# Redesigning a minibinder for a Jiangella MarR regulator

The target is a MarR family DNA-binding transcriptional regulator from Jiangella.

Target sequence: MNPPPDPLVAAIRTTIRLARLAQQVCDDGGLTLPQYRGLSILVDDRRRAHEIATYTSTSRPAIASLTSGLERMGLIERTTAETDRRGVYYTATEKGRQVVAEIDATMAAKFTKVLGENTALLHPLASDQIEAALDAQLAHDFGPE

Starting binder: SPEEEAAQEALMQANLEEGRAILQERGLLEQAENDEELRDFIFDFYVELHVQAIDGPPDADPREVAEAVLEEMLAAQ

Predicted complex (target, then binder):
């Protein structure tokens, strides 16, 4: 008889299964998971390509495909900034903002249906401390050397 | 087709090679060794060169594409 997995390991495996569910929602909504993730941070603020690549953990060719695809769908556009005279910035269009909002609502509805009252167990994940730790890890892995 | 995909990949690689050559000729690769902002700019420049291979004219000259992208990204707006 095998011992049960470490509770932390079991929780991590559950998180992976939840991420697969989120990916399915994105796919059904017409976006890959990286496209949804890249678009969602462009709703918050304009970004340059390297910022999107770091957040989505994707390569240069993949970011080029991602931004070209989103632009072709009318979900993002190129802009320039008044205070930064070089580079290319991306922002979400109004259509892009609506697509993110629709996927967010569908994810919330799907997770509520699947988890029922256990959905409340996810609320502590919306934590500034958790987000800061994840941002620091991304900066370590993909930021400046 | 496999031939078309290989040709498009070759165009992407040619754009990157010319882009790197231009950066080297201007001393920007050497300067980037000690300039994080310039390293980020170069990353963005290479991404734009990939975008041009996907969305731009298929018969464009890679050197001209790379120079135009760099000039546009350096230009004031």
């Amino acid at each position: 008889m095998n011992p049960p997995p470490d509770p932390l390991v079991a929780a991590i495996r559950t998180t992976i299964r939840l991420a697969r569910l989120a990916q399915q929602v994105c796919d059904d909504g017409g976006l890959t998971l990286p496209q949804y993730r890249g678009l969602s941070i462009l709703v918050d603020d304009r970004r340059r390509a390297h910022e999107i690549a770091t957040y989505t953990s994707t390569s240069r060719p993949a970011i080029a495909s991602l931004t070209s695809g989103l632009e072709r769908m009318g979900l993002i556009e190129r802009t320039t900034a008044e205070t930064d005279r070089r580079g290319v910035y991306y922002t979400a269009t109004e259509k892009g903002r609506q697509v993110v909002a629709e996927i967010d609502a569908t994810m919330a509805a799907k997770f509520t249906k699947v988890l029922g009252e256990n959905t409340a167990l996810l609320h502590p994940l919306a934590s500034d401390q958790i987000e800061a730790a994840l941002d620091a890890q991304l900066a370590h892995d993909f930021g400046p050397e | 087709s496999p031939e078309e995909e290989a040709a498009q990949e070759a165009l992407m690689q040619a754009n990157l090679e010319e882009g790197r050559a231009i950066l080297q000729e201007r001393g920007l690769l050497e300067q980037a060794e000690n300039d994080e902002e310039l390293r980020d700019f170069i990353f963005d420049f290479y991404v734009e060169l990939h975008v041009q291979a996907i969305d731009g004219p298929p018969d464009a000259d890679p050197r001209e594409v790379a120079e135009a992208v760099l000039e546009e990204m350096l230009a004031a707006q």

All structures and binding effects described here are computed, and none has been tested by experiment.

## Step 1: D40E

Problem: In the starting design, our first template, binder Asp40 in helix 3 rests against target His50. What does lengthening it to glutamate do?

Solution: The substitution is predicted to be neutral, so the template stays. Glu40 keeps that contact, reaches target Pro144 and forms a salt bridge with target Arg48, apparently to little benefit.

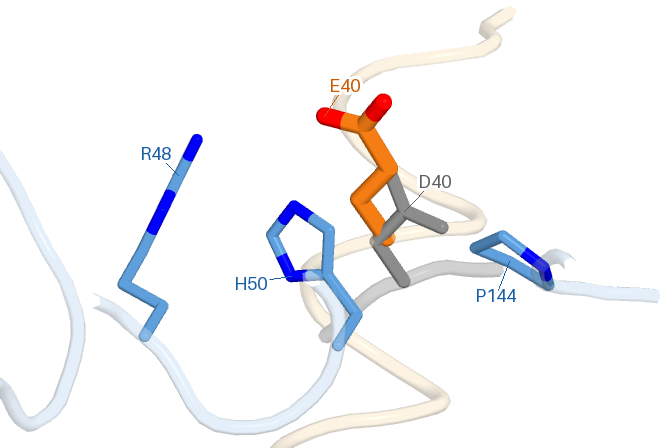
D40E, with the old side chain in gray, the new one in orange and target Arg48, His50 and Pro144 in blue. Only one of the repeated predictions is pictured each time, with dashes for its possible hydrogen bonds; some don't hold up in repeat predictions, and the text doesn't count them.

## Step 2: H50F and I54L

Problem: Further along helix 3, the binder's own His50 touches target Pro61 and Ala64, and binder Ile54 touches the same alanine. How do phenylalanine and leucine fare in their places?

Solution: This design is predicted to bind better and becomes the template. The old contacts persist, while Phe50 adds target Arg60 and Leu54 adds target Ser65. Broader packing along this target helix probably helps, though neither substitution can be credited alone.

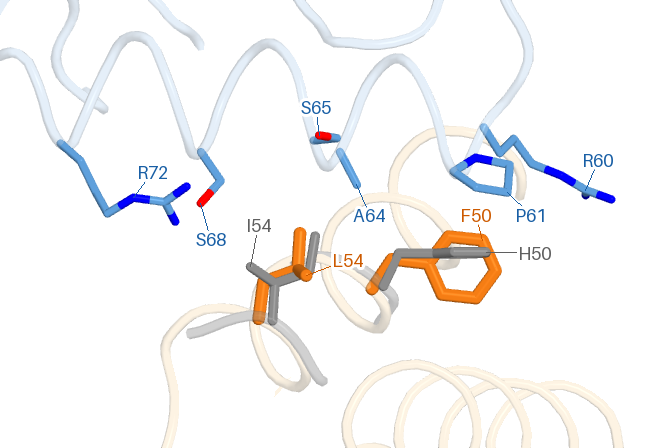
H50F and I54L beside target Arg60, Pro61, Ala64 and Ser65.

## Step 3: D44E

Problem: Binder Asp44 in helix 3 hydrogen bonds to both the backbone and side chain of target His50. Does an extra methylene group matter?

Solution: It is predicted to be strongly deleterious, and Asp44 stays. The modeled placement is too uncertain to assign Glu44 any contacts. The original hydrogen bonds may depend on aspartate's exact reach.

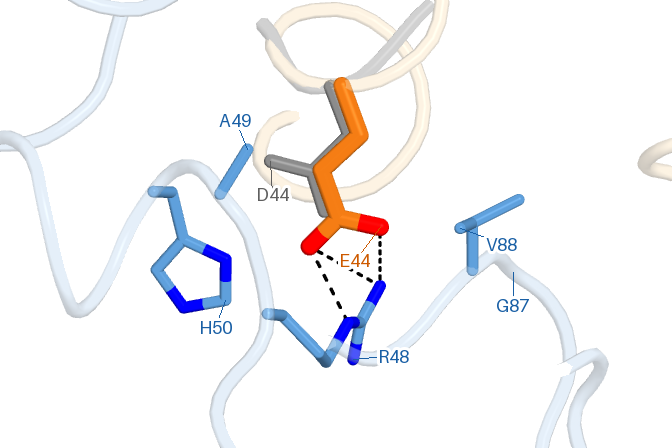
D44E near target Arg48, Ala49 and His50.

## Step 4: R39L

Problem: Binder Arg39 in helix 3 only grazes target Pro144. What happens with leucine here?

Solution: Predicted binding is about the same, and the template is retained. Leu39 has no consistent partner on the target, suggesting a peripheral position.

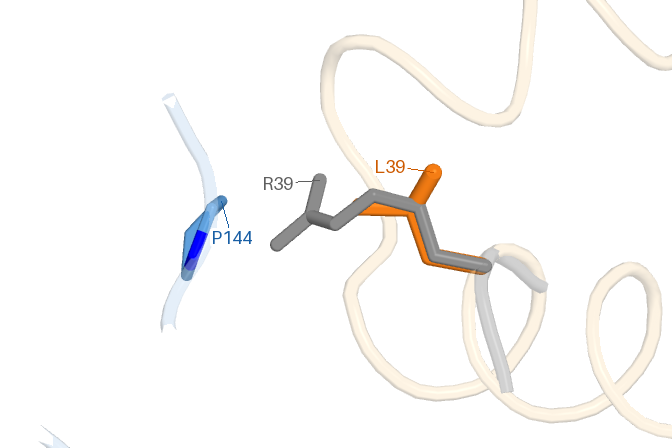
R39L with target Pro144.

## Step 5: V51R

Problem: Binder Val51 in helix 3 sits against target Ala64. How does a long, positive arginine compare?

Solution: V51R is predicted to be beneficial and joins the template. Arg51 lies along target Ala64, Thr67 and Ser68, hydrogen bonds to target Thr67 and Tyr90, and forms a salt bridge with target Glu71. These gains seem to outweigh any repulsion from nearby target Arg78.

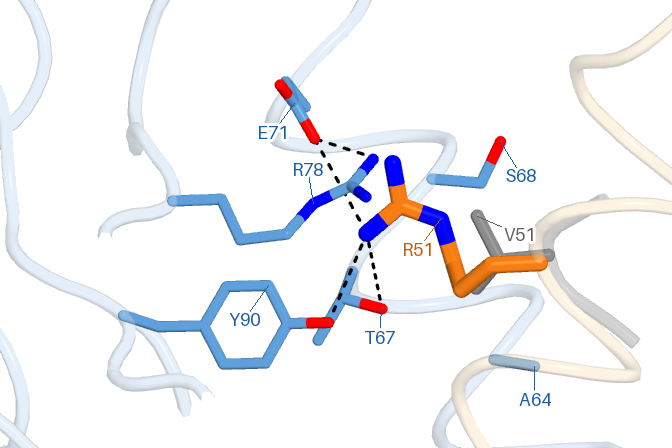
V51R among target Ala64, Thr67, Ser68, Glu71, Arg78 and Tyr90.

## Step 6: E48F

Problem: Binder Glu48 in helix 3 meets the target's strands, with a salt bridge to Arg78, a hydrogen bond to Tyr90 and contact with Val88. What does phenylalanine do here?

Solution: The variant is predicted to bind worse and is dropped. Phe48 touches the same residues without the polar bonds, and the backbone hydrogen bond between binder Met73 and target Gly87 disappears. Packing alone appears a poor replacement for the carboxylate.

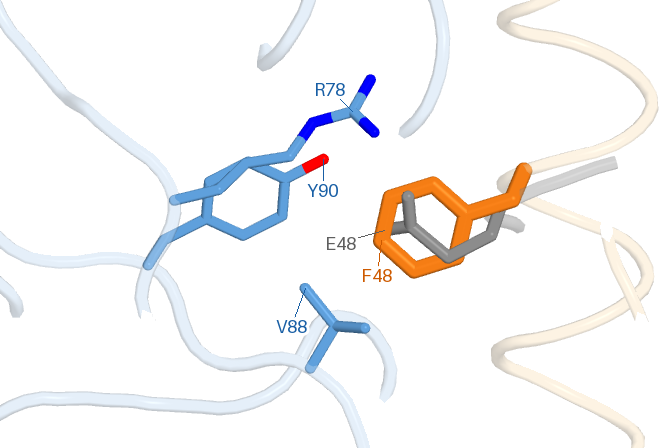
E48F facing target Arg78, Val88 and Tyr90.

## Step 7: D40L

Problem: In the current template, binder Asp40 both touches and hydrogen bonds to target His50. What if it becomes a nonpolar leucine?

Solution: The effect is predicted to be neutral, so Asp40 remains. Leu40 keeps the contact without the hydrogen bond, which therefore seems dispensable.

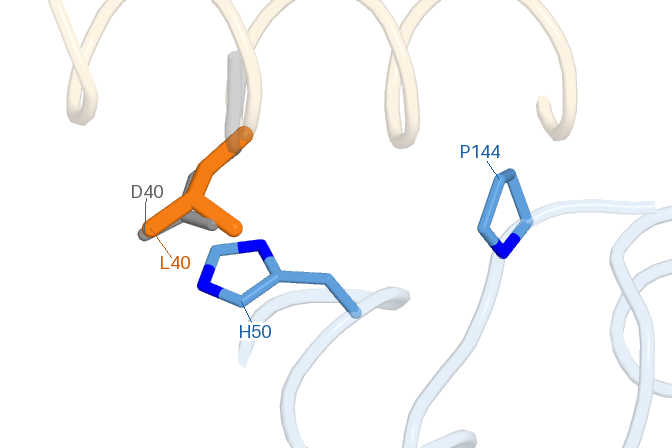
D40L with target His50 and Pro144.

## Step 8: D55N

Problem: Binder Asp55 in helix 3 makes a hydrogen bond to target Ser68 and a salt bridge with target Arg72. How does uncharged asparagine compare?

Solution: It is predicted to bind about equally well, leaving the template unchanged. Asn55 preserves the hydrogen bond but loses the salt bridge. That pairing may be worth little, or shifts elsewhere may compensate, including a new bridge between binder Glu72 and target Arg78.

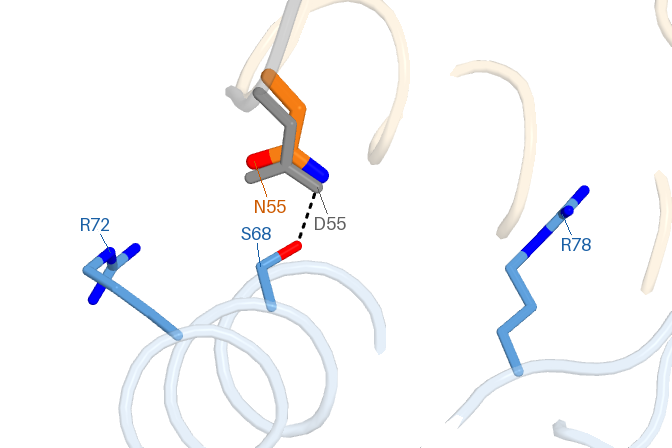
D55N near target Ser68, Arg72 and Arg78.

## Step 9: V47N

Problem: Binder Val47 in helix 3 nestles among target Ala49, Arg60, Ile63 and Ala64. What follows from swapping in asparagine, which is similar in size but polar?

Solution: This design is predicted to bind far worse, so Val47 stays. Asn47 hydrogen bonds to target Tyr90 and the backbone of target Ala64, but loses touch with target Arg60 and Ile63. The new bonds probably cannot repay the lost packing and the cost of stripping water from an amide.

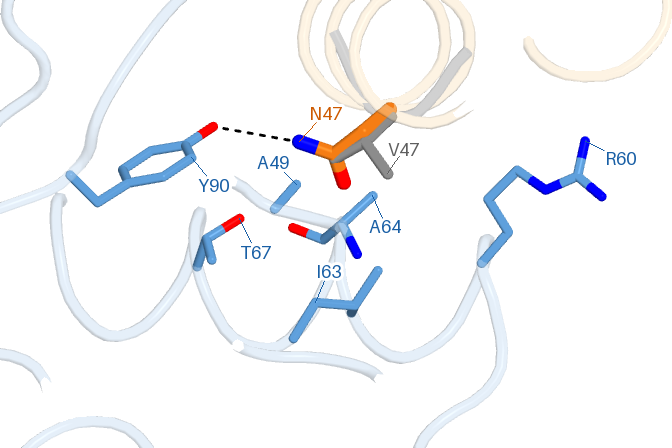
V47N amid target Ala49, Arg60, Ile63, Ala64 and Tyr90.

## Step 10: Y46E

Problem: Binder Tyr46 in helix 3 leans on target Arg60. What comes of trading its ring for glutamate's carboxylate?

Solution: The trade is predicted to be beneficial and enters the template. Glu46 still lies against target Arg60 and now forms a salt bridge with it, making charge complementarity the likely reason.

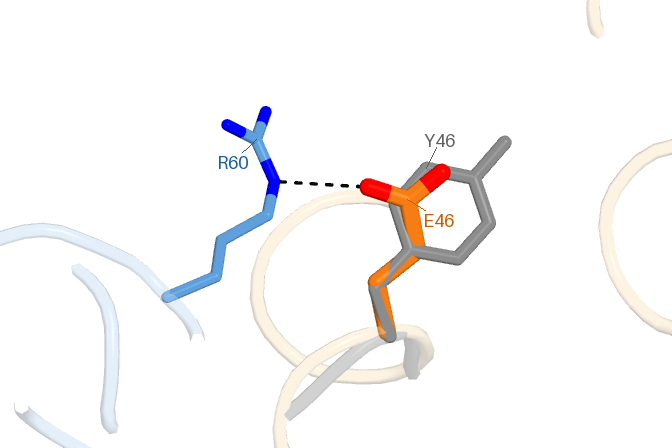
Y46E beside target Arg60.

## Step 11: R51Y

Problem: Binder Arg51 runs along target Ala64, Thr67 and Ser68, with polar bonds to target Thr67, Glu71 and Tyr90. How does tyrosine fare here?

Solution: R51Y is predicted to be strongly deleterious and is discarded. Tyr51 contacts target Ser68 and Arg78 and hydrogen bonds to target Glu71, but the salt bridge and earlier hydrogen bonds vanish. Arginine's advantage over both valine and tyrosine probably comes from charge and flexible reach rather than bulk.

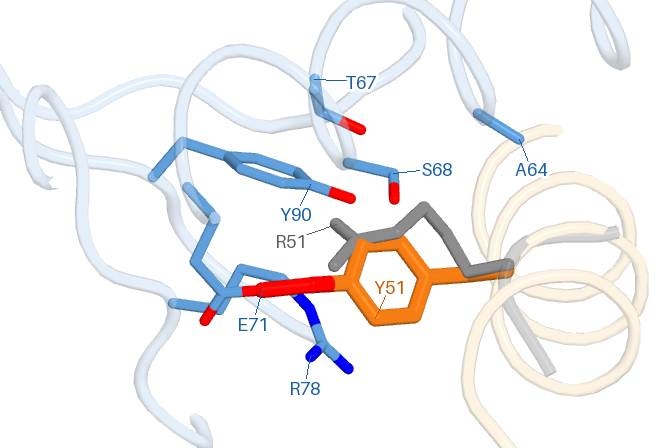
R51Y among target Thr67, Ser68, Glu71, Arg78 and Tyr90.

## Step 12: D55N

Problem: Binder Asp55 still engages target Ser68 and Arg72. What does asparagine do now that the template carries Glu46?

Solution: Again the substitution is predicted to be neutral, and it is not kept. Asn55 bonds only to target Ser68, strengthening the inference that this charge is optional.

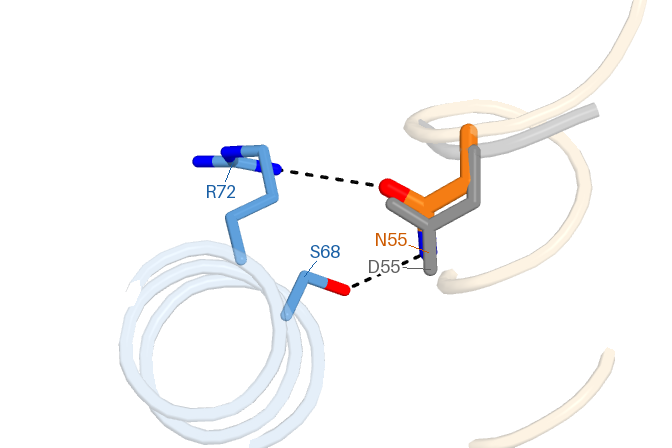
D55N with target Ser68 and Arg72.

## Step 13: L74K

Problem: In helix 4, binder Leu74 makes glancing contact with target Arg86. Does lysine change the picture?

Solution: Predicted binding hardly moves, and the template stands. Lys74 also just brushes target Arg86, perhaps too lightly for their like charges to matter.

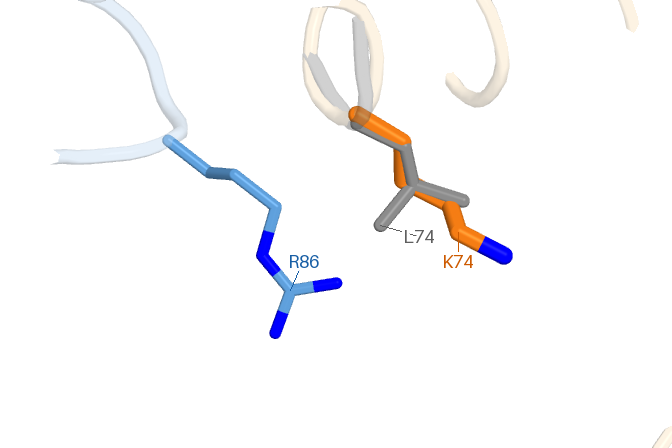
L74K near target Arg86.

## Step 14: E48K

Problem: Binder Glu48 still contacts target Arg78, Val88 and Tyr90. What happens when lysine reverses its charge?

Solution: The variant is predicted to bind far worse and is set aside. Lys48 merely skims target Val88, and binder Met73 again loses its backbone bond to target Gly87. Like phenylalanine, lysine forfeits the carboxylate's bonds, and repulsion from target Arg78 may explain the larger penalty.

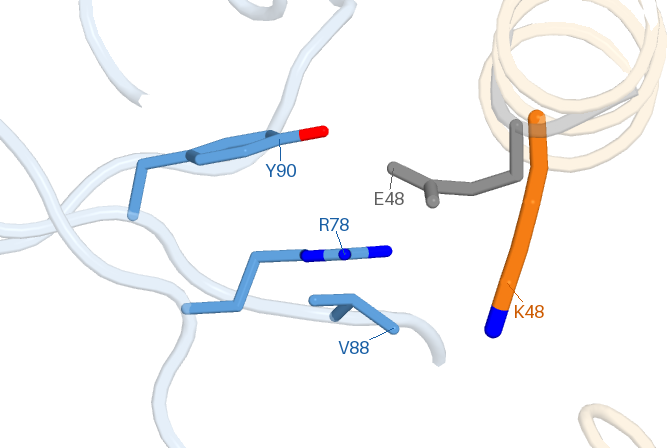
E48K facing target Arg78, Val88 and Tyr90.

## Step 15: D40E

Problem: Binder Asp40 continues to rest against target His50. How does glutamate fare in the updated template?

Solution: It is once more predicted to be neutral, so Asp40 is retained. Glu40 touches only target His50 this time. Aspartate, glutamate and leucine all supply that contact, which may explain the position's tolerance.

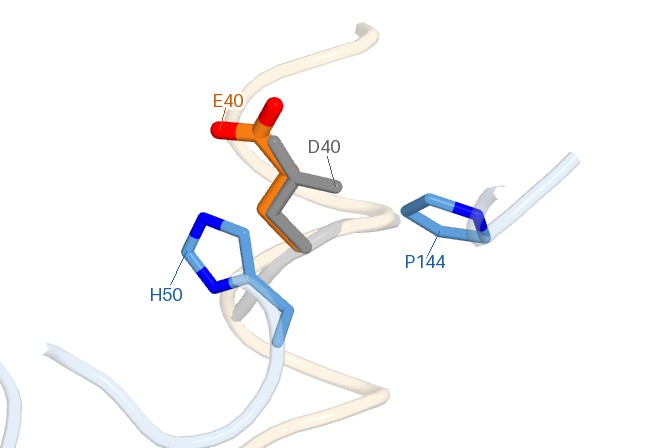
D40E beside target His50 and Pro144.

## Step 16: F43N and Q77Y

Problem: Binder Phe43 in helix 3 covers target Ala49, His50, Ala53 and Arg60, while the binder's C-terminal Gln77 scarcely reaches target Thr83. What do asparagine and tyrosine do in their places?

Solution: Together they are predicted to be deleterious, and neither is kept. Asn43 exchanges the ring's packing for a hydrogen bond to target Arg60, and Tyr77 settles against target Arg86. Binder Val47 also loses target Ile63, and binder Met73 loses target Gly87. Removing the phenyl ring is a plausible cause, but the two effects cannot be separated.

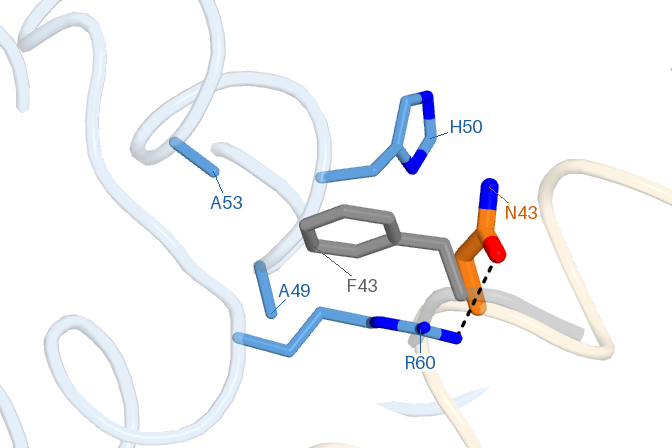
F43N with target Ala49, His50, Ala53 and Arg60.

## The best design: Y46E, H50F, V51R and I54L

With these four substitutions, the design is predicted to bind far better than the starting binder, and its interface is modeled with confidence.

Final binder: SPEEEAAQEALMQANLEEGRAILQERGLLEQAENDEELRDFIFDFEVELFRQALDGPPDADPREVAEAVLEEMLAAQ

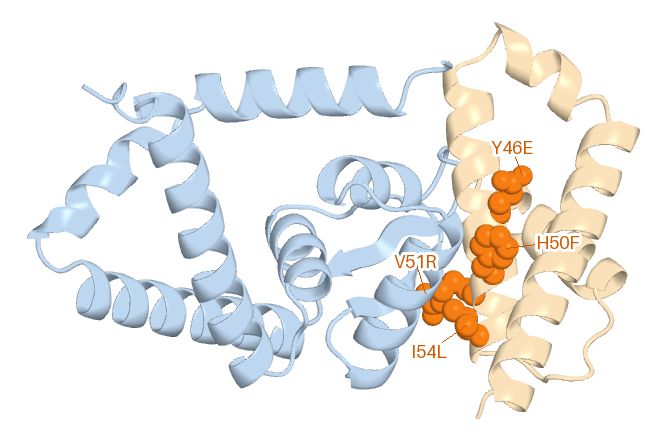
The whole final complex, with the target in pale blue, the binder in pale orange and side chains that differ from the start as orange spheres.

## What this target wants

The predictions favor an interface carried by binder helix 3, with a nonpolar center. Binder Phe43 and Val47 cover the patch around target Ala49, Arg60 and Ile63, while binder Phe50 and Leu54, tested only together, extend that cover along the target helix.

Around this center, the models prefer well-matched polar side chains: a short aspartate at binder position 44 for target His50, glutamate at 46 for target Arg60, glutamate at 48 for target Arg78 and Tyr90, and arginine at 51 for target Thr67, Glu71 and Tyr90. In helix 4, binder Glu72 pairs with target Arg78, and binder Met73 shares a backbone hydrogen bond with target Gly87.

Binder positions 39, 40, 55 and 74 appear to tolerate the substitutions tried. The predictions argue against lengthening binder Asp44, making Val47 polar, removing the acid at 48 or putting tyrosine at 51, and less certainly against giving up the ring at 43.